The target is Plasmid stabilization protein from Flavobacterium.

Target sequence: MRYNFYFSPLAEKKLIQLLNYLIEEWSVKVKDNFKQILDEKLDQVSLYPYSCIKSTDFFNLYLCIVTKQTSFLYRIKNDEIEVVTVFDNRSSFKSITKEIRKYYGRI

Starting minibinder sequence: SEEMARRRILIAFAFVNSEYSAKVIKAKSDEEIERHKAEFHEKMREAAEELKKTYDADIVEELLQEKLAAFDKWVEQVKAKKAAQ

Predicted structure:
Amino acid sequence: MRYNFYFSPLAEKKLIQLLNYLIEEWSVKVKDNFKQILDEKLDQVSLYPYSCIKSTDFFNLYLCIVTKQTSFLYRIKNDEIEVVTVFDNRSSFKSITKEIRKYYGRI
Amino acid sequence: SEEMARRRILIAFAFVNSEYSAKVIKAKSDEEIERHKAEFHEKMREAAEELKKTYDADIVEELLQEKLAAFDKWVEQVKAKKAAQ
Repeated sequence: MRYNFYFSPLAEKKLIQLLNYLIEEWSVKVKDNFKQILDEKLDQVSLYPYSCIKSTDFFNLYLCIVTKQTSFLYRIKNDEIEVVTVFDNRSSFKSITKEIRKYYGRI
Repeated sequence: SEEMARRRILIAFAFVNSEYSAKVIKAKSDEEIERHKAEFHEKMREAAEELKKTYDADIVEELLQEKLAAFDKWVEQVKAKKAAQ
């Protein structure tokens, strides 16, 4: 019933960058709170993979809202969940799309 | 651009979807689930009317109907999953 999940190299990079930003510009407490919310959302998606909105404009990826500022995109593949990227909700759509295509569309 | 508009509309709808999908998951009966689905439809229409002030109404309406249908389909899957327990 529960899907296993895994982070792509792109998603890992984006998450590490975000966590470091939260520590440096805010505090460890802010980073820990974000991580707890993220873990709760990952758990929800693992139990209910189709609970998030699907975007055909984002390579048929699902969009999970984590906070007012941050979301992640994921796909369902072979009974697993792949977190494709993590992004700021205000980020350029072109920038997000370009990063995904570079990682998944080229060697 | 149209692609930028679609993304902004999608994110706005995703916030409503996030709230009501959590409520559906937590619900204890099919009656509660149907109430949350009805409220989701109402809130999505409200969000769509607000979005139409900024974005092309045809694009907003297209995405609205698509997301309402997708949520309704998902609700039926949740009801079936809970009934099998």

All structures and outcomes here are computed rather than measured, so every statement about binding is a prediction from a modelled interface.

The first variant changes the binder's third helix with W74F. The original tryptophan rests against the target's Y48, Y50 and S51. Predicted affinity stays about the same, so the starting design is kept. The phenylalanine still meets Y48 and S51 but no longer reaches Y50, and elsewhere the binder's A14 picks up a contact with the target's L63. A smaller aromatic ring seems able to do most of the tryptophan's job.

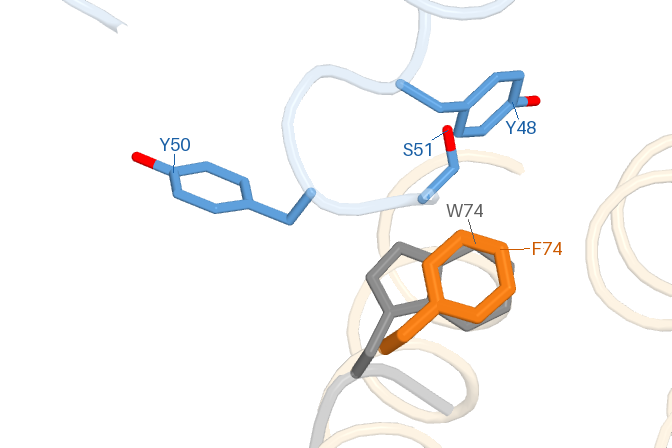
W74F beside target residues Y48, Y50 and S51, with the old side chain in gray, the new one in orange and the target's residues in blue. Dashes in these pictures mark polar contacts in a single prediction; only those that persist from model to model count as bonds in the text.

Next is N17Q, in the binder's first helix. The asparagine forms a hydrogen bond with the backbone of the target's S51 and lies against its I53. The modelled interaction gets much weaker, and the binder can no longer be placed reliably on the target. Glutamine carries the same amide on a chain one carbon longer. A backbone partner has little freedom to move, so the extra length probably puts the amide out of position.

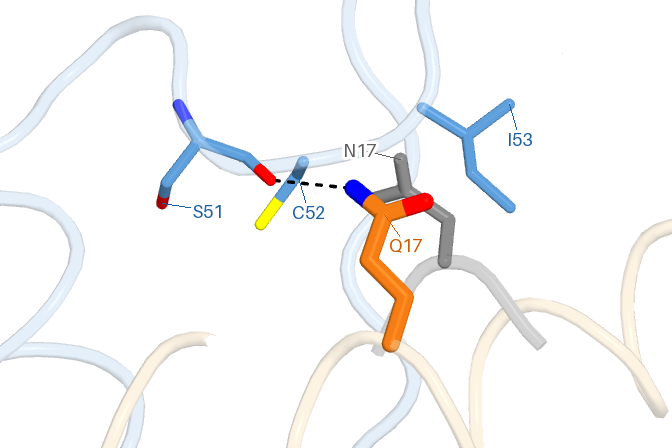
N17Q with the target's S51, C52 and I53.

R7F changes a residue near the start of the same helix, where the binder's arginine leans on the target's F58 and F93. Predicted affinity increases, and this variant becomes the best design so far. The phenylalanine keeps both partners and adds the target's F87 and I96. Next door, the binder's R8 gains hydrogen bonds to the backbone of the target's N89 and S91. This hydrophobic patch likely suits an aromatic ring better than a flexible side chain with a charged tip, and the closer fit may help position R8.

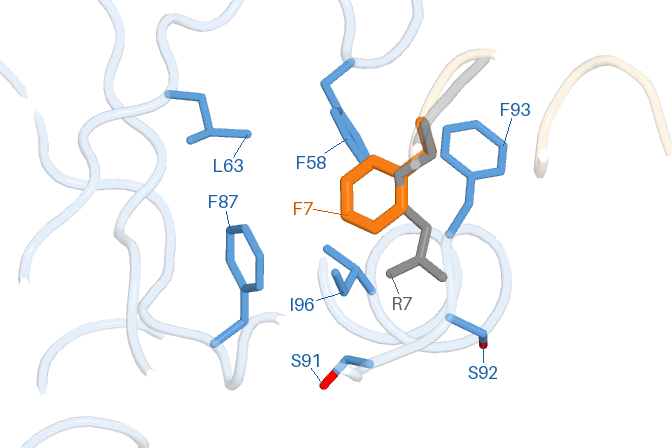
R7F among target residues including F58, F87, F93 and I96.

With F7 carried forward, the next variant adds Q77M in the binder's third helix. The glutamine only grazes the target's Y50. The predicted effect is strongly negative, leaving no dependable model of the complex. Methionine is similar in length but lacks the polar amide. Such a faint original contact does not explain why the swap costs so much.

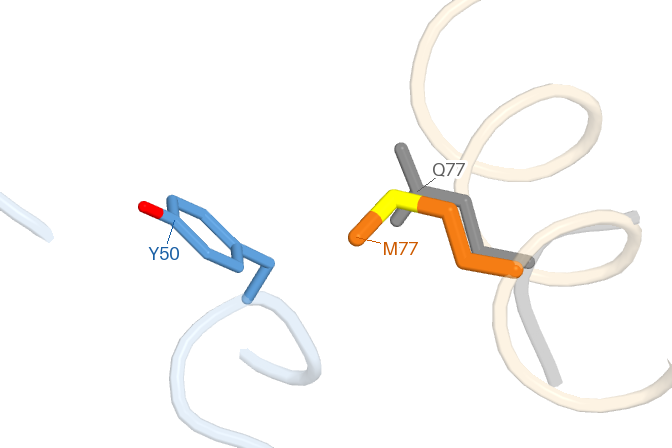
Q77M near the target's Y50.

A14F puts an aromatic ring in the middle of the binder's first helix, where alanine touches the target's I65 in the best design so far. Predicted affinity decreases sharply, and the binder finds no clear placement. Alanine has only a methyl group, so its contact implies that the helix runs close to the target here. A phenyl ring probably needs more room than the gap offers.

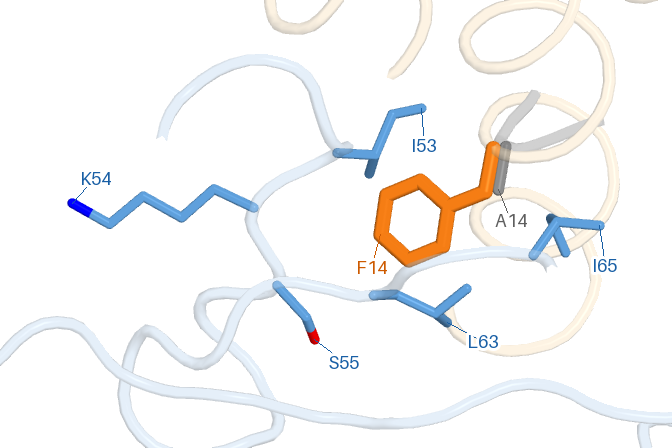
A14F superimposed on the earlier design, with the target's I53, K54, S55, L63 and I65.

A14V makes a smaller change to the same binder alanine, the one facing the target's I65. The modelled interaction again gets far weaker, with no trustworthy arrangement of the two proteins. Even two extra methyl groups may be too many for this space. Valine also branches next to the backbone and is less comfortable in a helix than alanine, which could add to the cost.

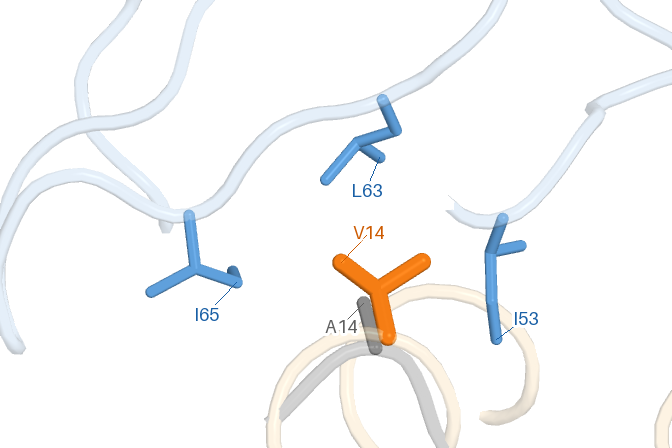
A14V overlaid on the earlier design, beside the target's I53, L63 and I65.

A14R replaces that methyl group against the target's I65 with a long, flexible, positively charged side chain. The result is a large decrease in predicted affinity, and the binder's position is too uncertain to assign contacts. Flexibility apparently does not make up for size, and the target's nearby I53, L63 and I65 would be poor company for a charge.

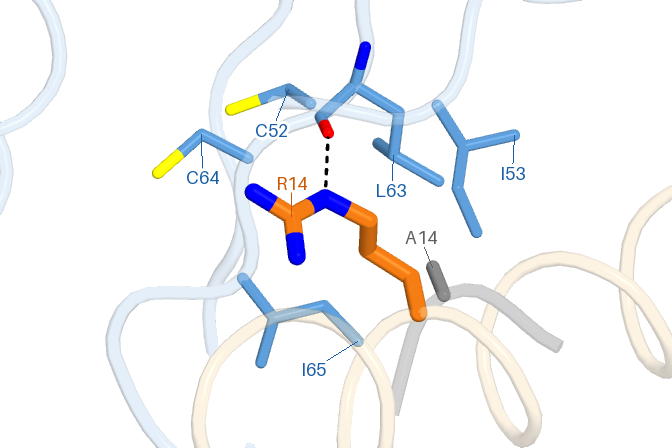
A14R with the target's C52, I53, L63, C64 and I65.

Q77E returns to the binder glutamine that brushes the target's Y50, keeping its shape while adding a negative charge. The predicted effect is negative, and by a wide margin. Glutamate touches Y50 just as lightly, but there are losses on the first helix: the binder's N17 gives up its hydrogen bond to the target's S51 backbone, and the binder's S18 loses contact with the target's I65. Those losses may account for the drop, though it is unclear how a change on another helix brings them about.

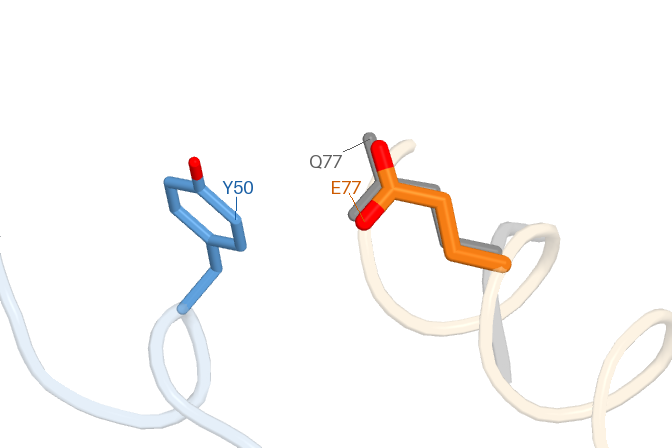
Q77E next to the target's Y50.

R45A shortens an arginine in the binder's second helix that has no consistent contact with the target. Predicted affinity decreases steeply, and no reliable complex emerges. The interface contacts offer no explanation. The arginine might support the binder's own fold or charge balance, but that is only a guess.

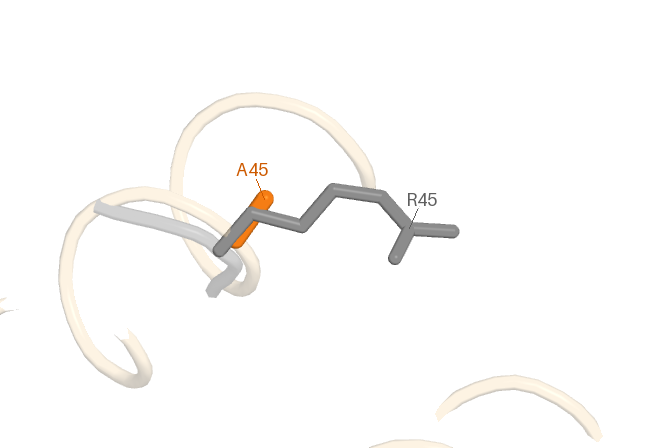
R45A on the binder, with no target residue close enough to be drawn.

A14Y tries tyrosine in place of the binder alanine that sits against the target's I65. The modelled interaction becomes much weaker, without a well-defined binding position. Phenylalanine, valine, arginine and tyrosine differ widely in chemistry, yet all are larger than alanine. Lack of space is the simplest inference that fits them all.

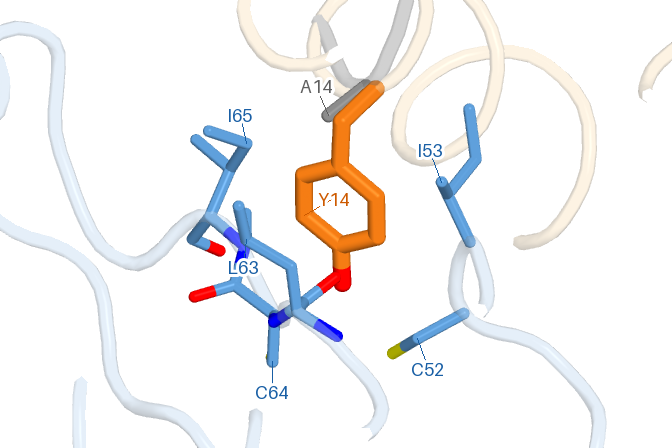
A14Y superimposed on the earlier design, with the target's C52, I53, L63, C64 and I65.

E3Q removes a negative charge near the binder's N-terminus, where the glutamate lies against the target's F93. This has a large negative predicted effect. The binder sits differently in the model, and its Q3 now touches the target's N4 and Y6. The charge may help favor the original orientation, although the contact with F93 alone does not show why. Here, new contacts reflect a rearranged complex and are no sign of a better one.

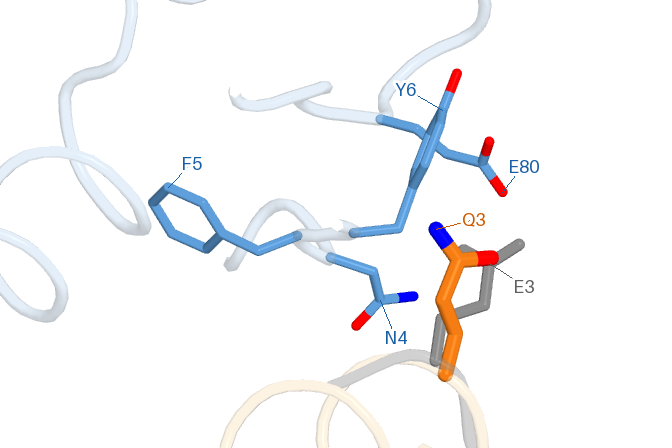
E3Q with the two binders superimposed, near the target's N4, F5, Y6 and E80.

W74S places a small polar residue where the binder's tryptophan covers the target's Y48, Y50 and S51. Predicted affinity falls far below that of the best design so far, and the binder's placement becomes uncertain. Since phenylalanine is tolerated here in the starting design, the likely requirement is a broad, ring-shaped surface to lay against this tyrosine-bearing loop. Serine has nothing comparable to offer.

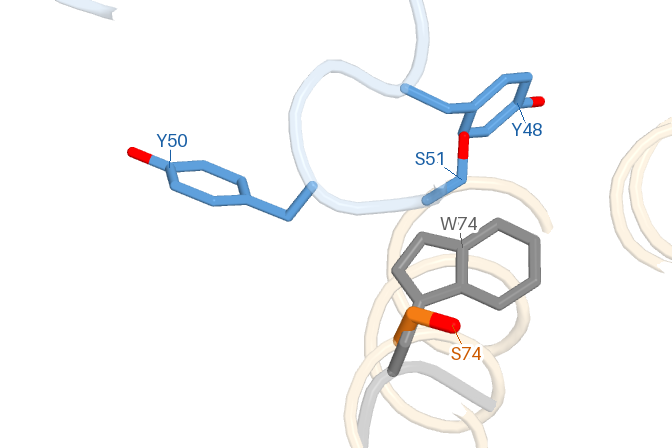
W74S beside the target's Y48, Y50 and S51.

F7V keeps the binder's position 7 hydrophobic while shrinking the side chain that contacts the target's F58, F87, F93 and I96. The modelled interaction weakens greatly, and no convincing bound arrangement remains. Valine is probably too short to span the patch, whereas even the original arginine reaches F58 and F93. Being hydrophobic does not appear to be enough without that reach.

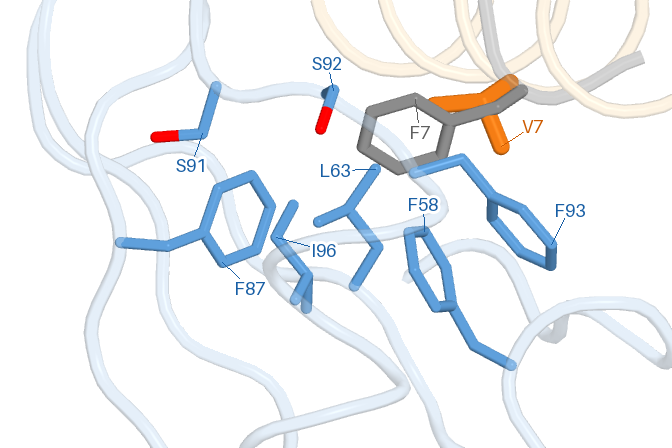
F7V among target residues including F58, F87, F93 and I96.

Q77N retains the amide of the binder glutamine that skims the target's Y50, but shortens the chain by one carbon. Predicted affinity decreases substantially, and the model cannot settle on a position for the binder. Removing the polarity, adding a charge and shortening the chain have each proved costly. The predictions seem to prefer glutamine specifically, for reasons its light contact does not reveal.

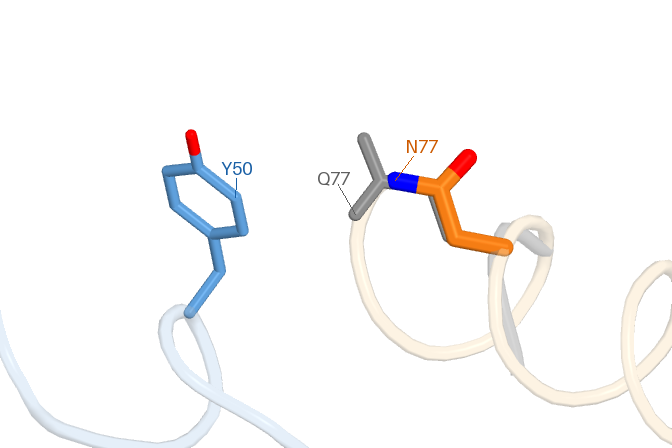
Q77N overlaid on the earlier design, near the target's Y50.

V16I adds one carbon to a valine in the binder's first helix that makes no lasting contact with the target. The modelled interaction gets much stronger, and this variant, carrying both F7 and I16, becomes the best design so far. The isoleucine has no regular target partner either, but the binder's R6 gains a salt bridge with the target's D57. The benefit is therefore probably indirect. A slightly larger side chain may improve packing within the binder and adjust how the first helix meets the target.

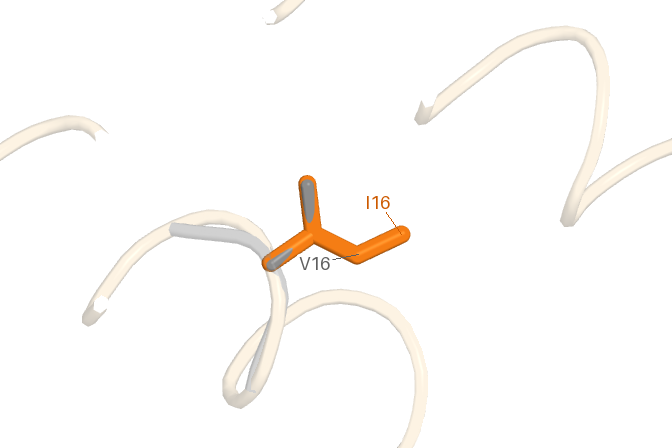
V16I on the binder, with no target residue near enough to be shown.

W74F is now made in this updated design, where the binder's tryptophan still rests on the target's Y48, Y50 and S51. The predicted effect is roughly neutral, and W74 stays. Of those partners, the phenylalanine keeps only S51. The similar outcome in two backgrounds suggests that aromatic bulk at this position matters more than contact with any particular tyrosine.

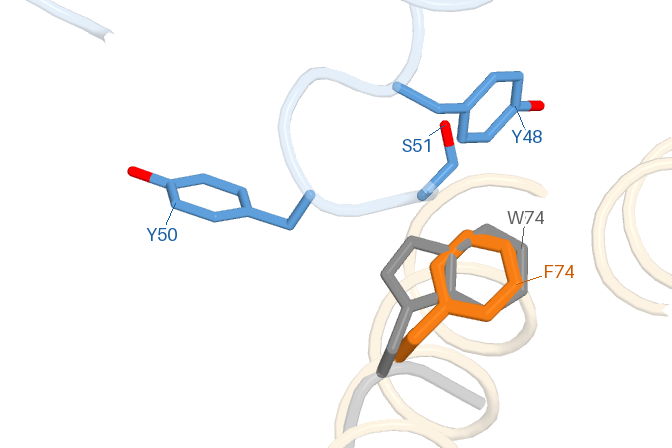
W74F with the target's Y48, Y50 and S51.

The best design overall carries R7F and V16I. Its predicted affinity is far higher than that of the starting design, and its interface is modelled with confidence.

Final sequence: SEEMARFRILIAFAFINSEYSAKVIKAKSDEEIERHKAEFHEKMREAAEELKKTYDADIVEELLQEKLAAFDKWVEQVKAKKAAQ

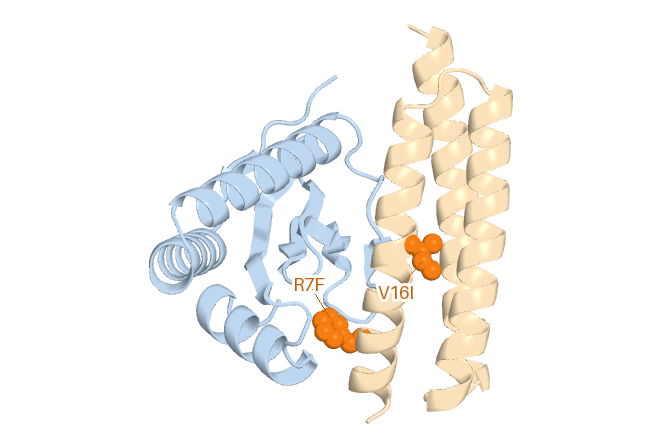
The whole final complex, with the target in pale blue, the binder in pale orange and the side chains changed by R7F and V16I as orange spheres.

Against this target, the predictions favor a binder whose first helix lays hydrophobic side chains along the target's I53, L63, I65 and F87, using L10, I11, A14 and F15. Binder position 7 does best with an aromatic ring that reaches the target's F58, F87, F93 and I96, while position 14 favors tiny alanine over every larger residue tried. Polar contacts flank this strip: the binder's R6 pairs with the target's D57, its S18 bonds to the target's K41, and its R8 and N17 bond to the target's backbone. On the binder's third helix, K67 meets the target's I53 and K54, and position 74 favors an aromatic residue. That ring joins the binder's I25, V78 and K81 around the target's Y48. Many of these positions were never varied, so their roles rest on modelled contacts alone.

The predictions also favor isoleucine over valine at binder position 16, despite its lack of steady target contact. They argue against adding bulk at 14, lengthening N17, or putting small residues at 7 and 74, and they favor keeping the binder's E3, R45 and Q77, which matter more than their contacts would suggest.